# A nanobody on the strands and helices of Ap4A hydrolase

The surface this nanobody covers on bacterial diadenosine tetraphosphate (Ap4A) hydrolase has a hydrophobic middle, formed by strand residues and a neighbouring helix. Glutamates lie to one side and lysines to the other. All structures and outcomes here are computed predictions, and none has been tested in an experiment.

Target sequence: MKKKECIFCLKKENEFVLENKLAAAFWDAHPVSKGHLLIITKEHKDNFFELDDAEVLAINSLLRAGKKMLLKKYQPAGFNIGINVGKTAGQTVMHCHIHLIPRYLGDVPDPRGGIRKMLPAAHK

Starting nanobody: QLQLVESGGGLVQAGGSMRLSCAASRNVEFWRLGWHRQAPGKQRELVAKILGDVTLYADSVKGRFTISRDNTKNTVYLQMNSLKVEDTAVYYCAAVDTEAGLDYWGQGTQVTVSS

Structure prediction before any mutation:
């Protein structure tokens, strides 16, 4: 089911980079790296934990296809995959979306820690 | 600018096979490619689309039609097997530049399936 006020529900088919029966991928409007993709369910679900198993498998299939396409297109050296669930975790559009973020050698001085850096660590 | 040229259409008996080709005038490796068709008196409908290894088919053609591509020739194909009279239509090649959000269409090729 789609919601009329949801900007992801309003996405048109010609904006989709990759698409299967239950899911679609498109370029992030505010990319943090070259080739940053968002992957959404076609049905409106508020967050990842509302997805059924078929939807999870559909998203995983597009994550794998997106990785292959991005490797050929931009030759990234790695990826971060992330999901913000809920406003406290930074979700701003309440339609389930998964970030696929290509990473390139030298894009930050020290990439160690990766996703752990989303919360600045107190020392010891 | 992109030009798309379809070929391979024509007359075929029901139960037969036909292969459509669509050549692009430039590199379309990372473009979404597809086939649509329009029967007399009907709206244009999706037949199949492909980007990378991901394909999507209309239910009416699943199991009978196969979309494929050859990136070295900038060409997308539609293999049509077990053809039915209901498959009679003008078939259009489409290409989408997903970064620009631009659609390109061929002029179409007629497929006629006789009983």
């Amino acid at each position: 089911m789609k919601k009329k006020e949801c900007i992801f529900c309003l996405k048109k088919e010609n904006e989709f980079v990759l698409e299967n029966k239950l899911a679609a991928a498109f370029w992030d409007a505010h990319p943090v790296s070259k080739g940053h993709l968002l992957i959404i369910t076609k049905e409106h679900k508020d967050n990842f934990f509302e997805l059924d198993d078929a939807e999870v498998l559909a998203i995983n299939s597009l994550l794998r296809a997106g990785k292959k396409m991005l490797l050929k297109k931009y030759q990234p050296a790695g990826f971060n995959i992330g999901i913000n669930v809920g406003k406290t975790a930074g979700q701003t559009v309440m339609h389930c979306h998964i970030h696929l973020i290509p990473r390139y050698l030298g894009d930050v001085p020290d990439p160690r820690g990766g996703i752990r850096k989303m919360l600045p660590a107190a020392h010891k | 600018q992109l030009q798309l040229v379809e070929s391979g259409g024509g007359l075929v008996q029901a139960g037969g096979s036909m292969r459509l080709s669509c050549a692009a005038s430039r590199n379309v490796e990372f473009w979404r490619l597809g086939w649509h068709r329009q029967a007399p008196g009907k709206q244009r409908e999706l037949v199949a689309k492909i980007l990378g290894d991901v394909t999507l088919y209309a239910d009416s053609v699943k199991g009978r039609f196969t979309i494929s591509r050859d990136n070295t020739k900038n060409t997308v194909y539609l293999q049509m097997n077990s053809l039915k009279v209901e498959d009679t239509a003008v078939y259009y090649c489409a290409a989408v530049d997903t970064e620009a959000g631009l659609d390109y269409w061929g002029q179409g090729t007629q497929v006629t399936v006789s009983s």

Numbering runs sequentially along each chain, without an antibody scheme. A script chooses the mutations, and each design is compared with the parent sequence, the best one so far.

## The binding loops and the charged flanks

In the starting binder, Gly52 in CDR2 has no stable partner, and Gly101 in CDR3 only grazes target Asn14. How does p.Gly52Tyr/p.Gly101Lys change binding?

Result: It boosts predicted binding, and this design becomes the parent sequence. Tyr52 rests against target Lys68 and Met69, while Lys101 forms a salt bridge with target Glu15. Either new side chain could account for the gain.

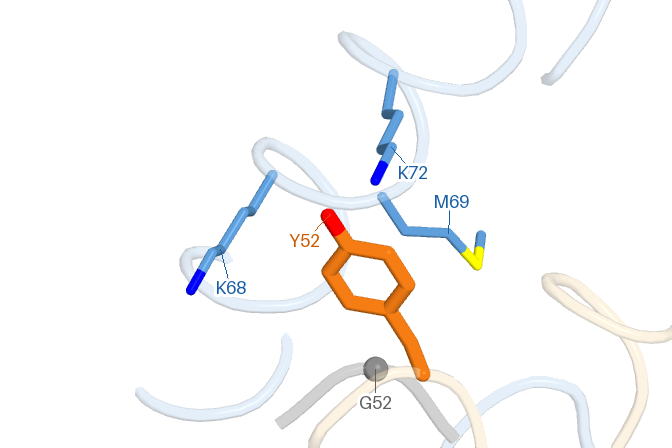
The p.Gly52Tyr site, with the old residue in gray, the new one in orange, and target Lys68, Met69 and Lys72 in blue. Throughout, dashed lines are the polar contacts of just the one model drawn; the text goes by what most predictions agree on, which may be fewer bonds.

Binder Phe30 in CDR1 lies against target Met69, Lys72 and Lys73, and Lys101 pairs with target Glu15. Is p.Phe30Arg/p.Lys101Leu better, worse or a tie?

Result: Far worse in the prediction, with no reliable placement of the binder. Arginine brings positive charge to a lysine-rich patch and leucine cannot form a salt bridge, so both are plausible causes.

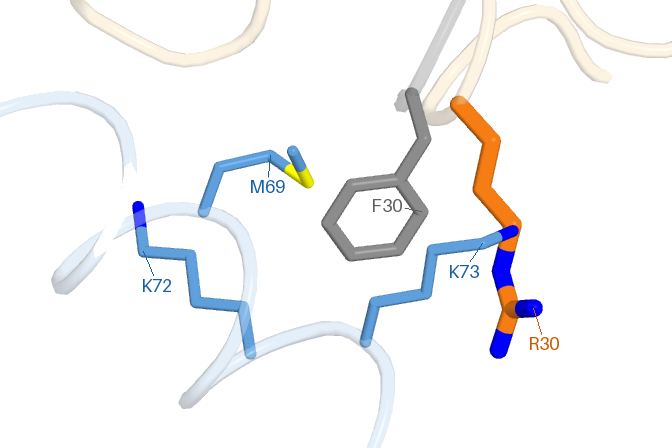
The p.Phe30Arg site with target Met69, Lys72 and Lys73.

Binder Glu99 in CDR3 touches target Trp27, hydrogen-bonds to Tyr74 and pairs with Lys73, on the helix that binder Phe30 covers. True or false: p.Phe30Asp/p.Glu99Leu binds less tightly than the parent sequence?

Result: True, it is predicted to bind much less tightly. Asp30 takes over the salt bridge to target Lys73, and Leu99 keeps only target Trp27. A charge pair probably cannot replace a ring lying across methionine and the hydrocarbon stems of lysines, though the loss of Glu99 may contribute.

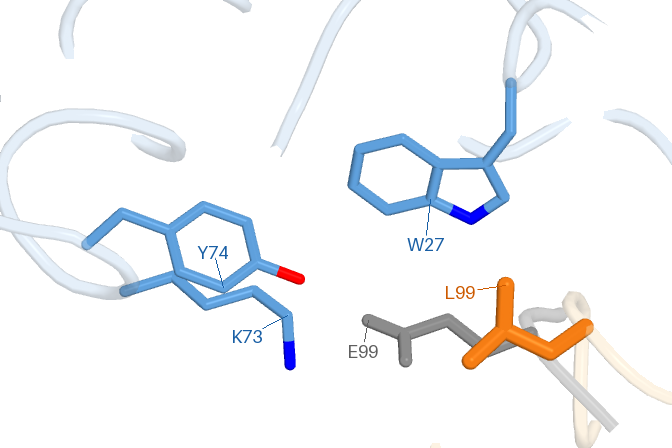
The p.Glu99Leu site with target Trp27, Lys73 and Tyr74.

Neither Ala100 nor Leu102 in the binder's CDR3 makes lasting contact with the target. What does p.Ala100Lys/p.Leu102Ala do to the interaction?

Result: It tightens the modelled interaction, and both mutations are carried forward. Neither new residue engages the target, so direct contacts do not explain the gain. The loop may settle differently, since binder Lys101 adds a backbone hydrogen bond to target Asn14.

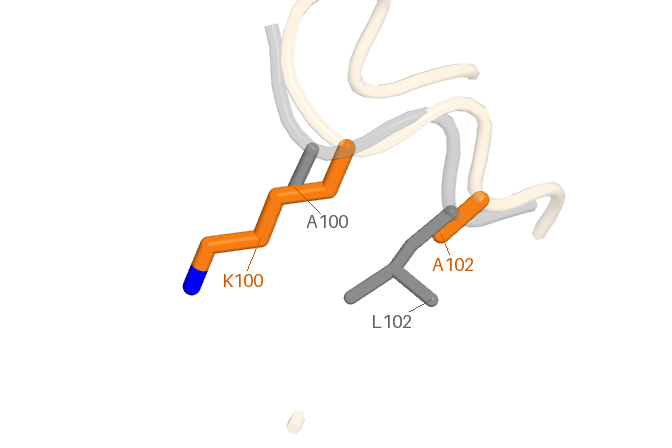
The p.Ala100Lys/p.Leu102Ala sites, with no target residue near enough to draw.

## CDR2 between strand and helix

In CDR2, Leu51 sits on target Val17, Leu18 and Glu19, and Leu56 on target Glu19 and Asn20. Could p.Leu51Tyr/p.Leu56Tyr be a favourable change?

Result: No, it is predicted to be unfavourable. The tyrosines keep most of those contacts and Tyr51 reaches target Met69, but binder Phe30 loses target Met69 and Lys72, and binder Glu29 loses its salt bridge to that lysine. The larger rings may push CDR1 out of place.

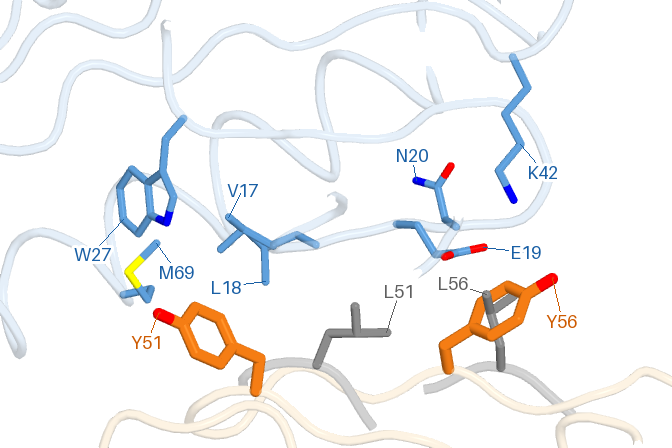
The p.Leu51Tyr/p.Leu56Tyr sites with target residues including Val17, Leu18, Glu19, Asn20 and Met69.

Binder Tyr52 leans on target Lys68 and Met69, while Val96 in CDR3 meets target Asn14. Which way does binding move with p.Tyr52Met/p.Val96Tyr?

Result: Predicted binding moves sharply downward. The arrangement of the complex is too uncertain to show whether the lost ring at 52 or the added bulk at 96 is responsible.

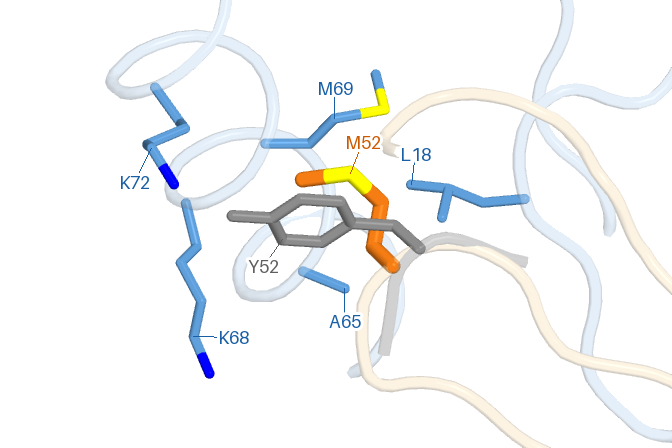
The p.Tyr52Met variant overlaid on the parent's pose, with target Leu18, Ala65, Lys68, Met69 and Lys72.

Asp53 in CDR2 forms a salt bridge with target Lys68, and Asp103 in CDR3 hydrogen-bonds to target Asn14. How does p.Asp53Pro/p.Asp103Pro change binding?

Result: It erodes predicted binding. Pro53 touches target Ala65 and Lys68, but binder Pro103 and Val96 are out of steady contact with target Asn14. Lost polar bonds or proline's restricted backbone could be the cause.

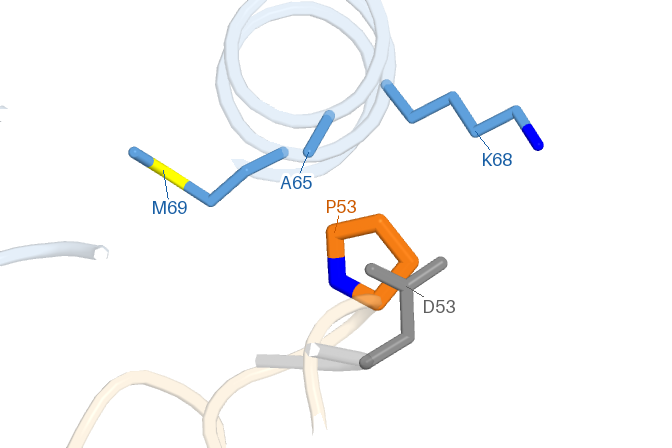
The p.Asp53Pro site with target Ala65, Lys68 and Met69.

Binder Tyr52 covers target Lys68 and Met69, and binder Lys101 bonds to target Asn14 and Glu15. Does p.Tyr52Phe/p.Lys101Phe come out better, worse or tied?

Result: Worse, as computed. Phe52 keeps the tyrosine's partners and adds target Lys72. Phe101 still touches target Glu15 but has neither the salt bridge nor the backbone hydrogen bond, making it the likelier cause.

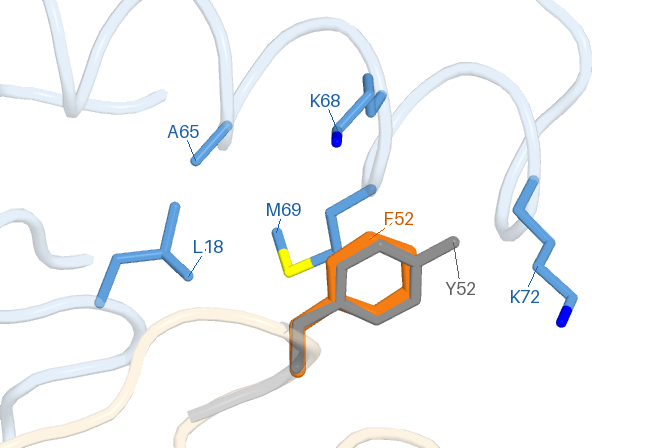
The p.Tyr52Phe site with target Leu18, Ala65, Lys68, Met69 and Lys72.

Binder Leu51 lies along the target strand from Val17 to Glu19, and binder Asp103 holds target Asn14. True or false: p.Leu51Trp/p.Asp103Ser binds less tightly than the parent sequence?

Result: True, it is expected to bind less tightly. Trp51 keeps the strand contacts and hydrogen-bonds to the backbone of target Phe16, while Ser103 hardly reaches target Asn14. The new bond may not repay the lost one, or tryptophan may be too bulky here.

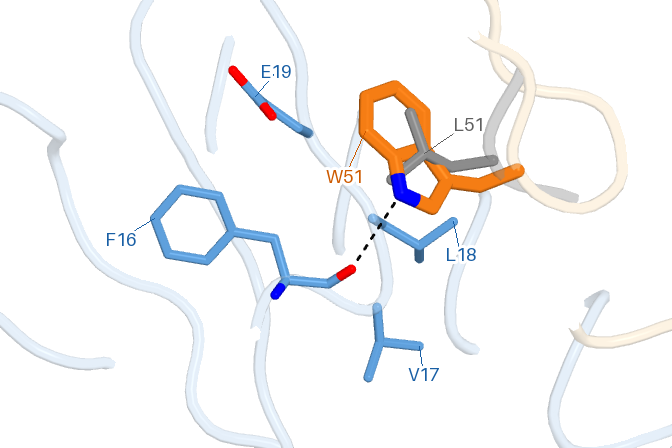
The p.Leu51Trp site with target Phe16, Val17, Leu18 and Glu19.

Lys49 in CDR2 forms salt bridges with target Glu13 and Glu19, and binder Tyr52 rests on target Lys68 and Met69. Would p.Lys49Tyr/p.Tyr52Asn favour binding?

Result: No, the prediction is strongly unfavourable and yields no trustworthy pose. Removing the positive charge beside the glutamates is probably costly, and asparagine offers the helix less surface than a ring does.

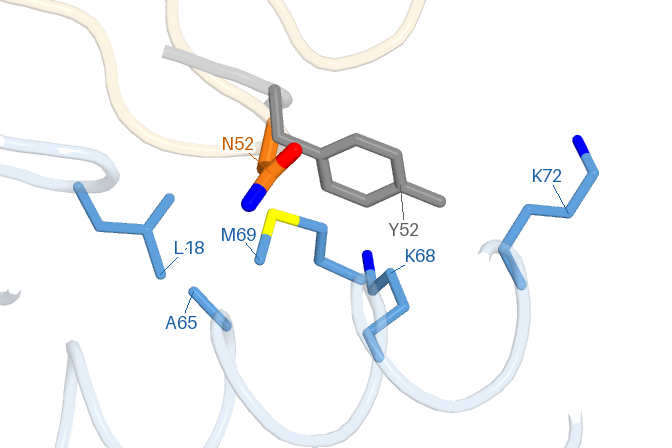
The p.Tyr52Asn variant overlaid on the parent's pose, with target Leu18, Ala65, Lys68, Met69 and Lys72.

## Around target Val17 and Leu18

Val54 in CDR2 touches target Leu18, and Thr98 in CDR3 touches target Val17. In which direction does p.Val54Asn/p.Thr98Pro move binding?

Result: Steeply downward in the model. Both contacts survive and Asn54 hydrogen-bonds to the backbone of target Glu19, although binder Phe30 leaves target Met69. The contacts do not readily explain so large a drop.

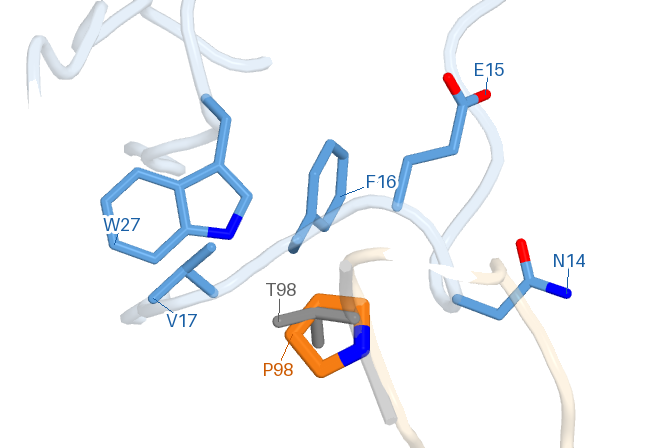
The p.Thr98Pro site with target Asn14 through Val17 and Trp27.

Binder Phe30 spans target Met69, Lys72 and Lys73, while binder Thr98 sits against target Val17. What effect does p.Phe30Glu/p.Thr98Tyr have on binding?

Result: It severely erodes predicted binding, leaving the binder's position uncertain. Glutamate may be a poor substitute for the hydrophobic ring, and tyrosine may crowd the strand.

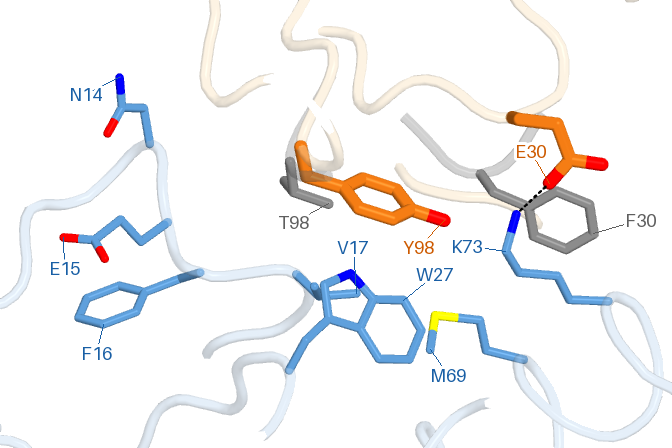
The p.Phe30Glu/p.Thr98Tyr sites with target residues including Val17, Trp27, Met69 and Lys73.

Within CDR3, Thr98 meets target Val17 and Asp103 hydrogen-bonds to target Asn14. Better, worse or a tie for p.Thr98Phe/p.Asp103His?

Result: Much worse, by prediction. Phe98 spreads over target Glu15, Phe16 and Val17, and His103 touches target Asn14 without the hydrogen bond. Binder Phe30 and Val96 lose target Met69 and Asn14 respectively, suggesting that the added bulk disturbs the fit elsewhere.

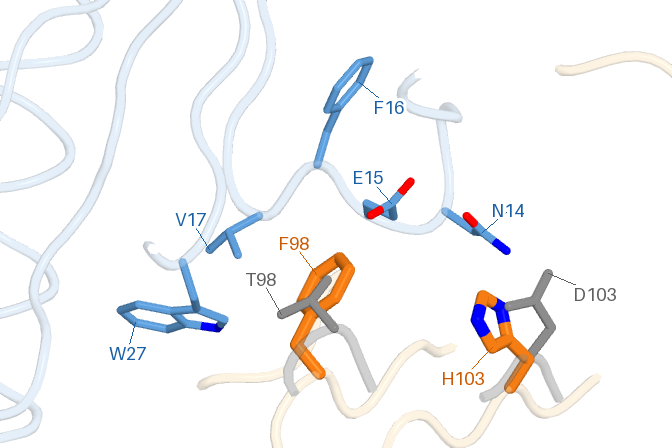
The p.Thr98Phe/p.Asp103His sites with target Asn14 through Val17 and Trp27.

Binder Asp53 pairs with target Lys68, and binder Thr98 rests on target Val17. What does p.Asp53Gly/p.Thr98Ala do to the interaction?

Result: It tightens the predicted interaction, and this design becomes the parent sequence. Ala98 keeps target Val17, Gly53 has no stable partner, and binder Glu99 loses its salt bridge to target Lys73. Binder Arg32, however, gains a hydrogen bond to the backbone of target Phe16 and a salt bridge with target Glu19. Smaller residues may let the binder seat better on the strand.

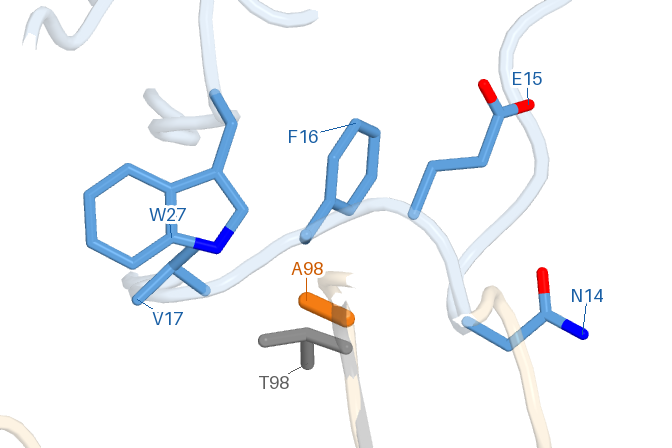
The p.Thr98Ala site with target Asn14 through Val17 and Trp27.

Binder Val54 now contacts target Leu18, Asn20 and Leu62, and binder Lys101 still bonds to target Asn14 and Glu15. Is p.Val54Trp/p.Lys101His a favourable change?

Result: No, it is computed to be very unfavourable. Trp54 trades target Leu18 and Asn20 for Ser61, Ala65 and a hydrogen bond to the Glu19 backbone. His101 stays beside target Glu15 without a salt bridge. The lost charge and the displacement from target Leu18 could each matter.

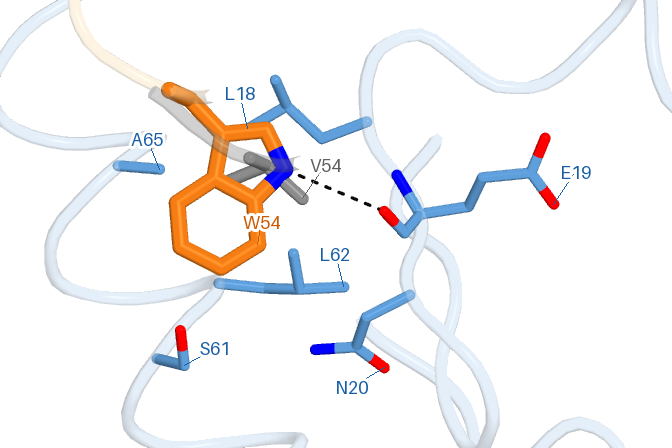
The p.Val54Trp site with target Leu18, Glu19, Asn20, Ser61, Leu62 and Ala65.

## Toward target Trp27 and Met69

In CDR3, Asp97 only brushes target Asn14, and Ala98 touches target Val17. Where does binding go with p.Asp97Gly/p.Ala98Met?

Result: Far downward, in the prediction. Gly97 makes no lasting contact, while Met98 extends beyond target Val17 to Trp27, Met69 and Lys73. Binder Glu99 loses target Trp27, and binder Lys101 loses its hydrogen bond to target Asn14. The long side chain or the flexible glycine may reshape the loop.

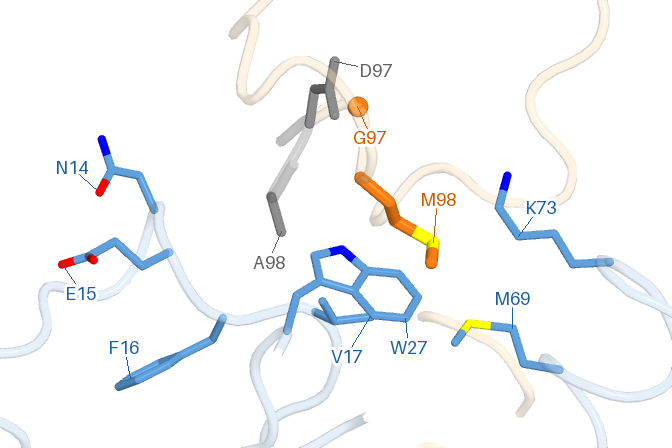
The p.Asp97Gly/p.Ala98Met sites with target residues including Asn14, Val17, Trp27, Met69 and Lys73.

Binder Tyr52 lies on target Lys68 and Met69, and binder Ala98 on target Val17. How does p.Tyr52Asp/p.Ala98Ser alter binding?

Result: It greatly erodes modelled binding. Ser98 hydrogen-bonds to target Trp27. Asp52 bonds to the backbone of target Met69 and pairs with target Lys72, which binder Glu29 gives up. Losing the ring while merely exchanging salt bridges may be the problem, though serine's share is unknown.

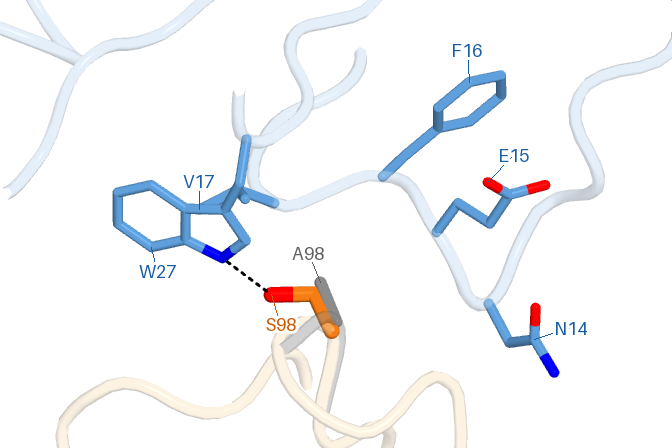
The p.Ala98Ser site with target Asn14 through Val17 and Trp27.

Binder Phe30 covers target Met69, Lys72 and Lys73, and binder Leu56 now meets target Glu19 and Lys21. Is p.Phe30Trp/p.Leu56His better, worse or a tie?

Result: Far worse, as predicted. Trp30 keeps the same partners, while His56 exchanges target Glu19 for Asn20. Such modest contact changes leave the size of the loss unexplained.

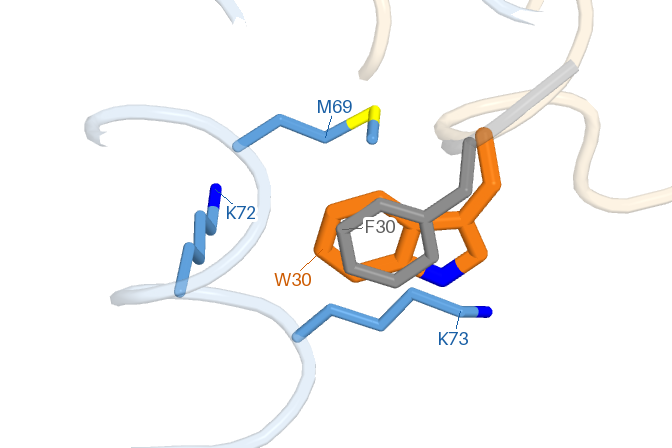
The p.Phe30Trp site with target Met69, Lys72 and Lys73.

## The whole interface

The best design is p.Gly52Tyr/p.Asp53Gly/p.Thr98Ala/p.Ala100Lys/p.Gly101Lys/p.Leu102Ala. It is predicted to bind far better than the starting nanobody, with a confidently modelled interface.

Final sequence: QLQLVESGGGLVQAGGSMRLSCAASRNVEFWRLGWHRQAPGKQRELVAKILYGVTLYADSVKGRFTISRDNTKNTVYLQMNSLKVEDTAVYYCAAVDAEKKADYWGQGTQVTVSS

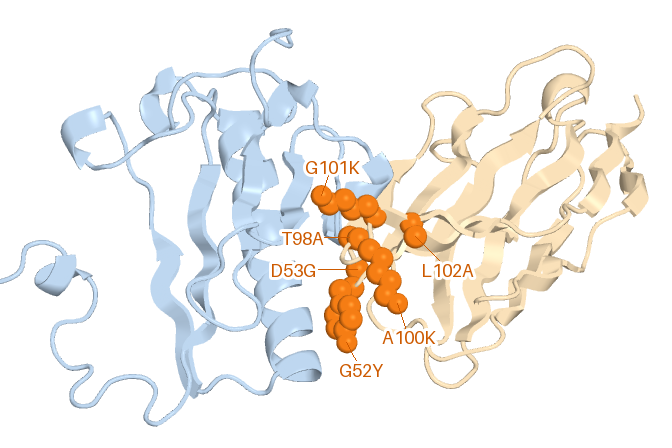
The final complex, with the target in pale blue, the binder in pale orange and side chains that differ from the start as orange spheres.

Because the mutations come in pairs, preferences at single positions are inferences. Against the target helix around Met69, the predictions favour the binder's aromatic Phe30 and Tyr52, with Glu29 pairing with target Lys72. Along the strand, they favour medium-sized aliphatic side chains at binder Leu51, Val54 and Leu56, and a small Ala98 against target Val17.

On the acidic flank, they favour positive charge: binder Arg32 and Lys49 near target Glu13 and Glu19, and binder Lys101 at target Glu15. Binder Val96 and Asp103 hold target Asn14, whereas the salt bridge from binder position 53 appears dispensable.

The predictions argue against charged residues at binder position 30, non-aromatic ones at 52, large rings at 51, 54 or 56, bulk or proline at 98, and removing the charge at 49, 101 or 103. On this surface, a larger side chain that gains contacts of its own often comes with losses elsewhere in the interface.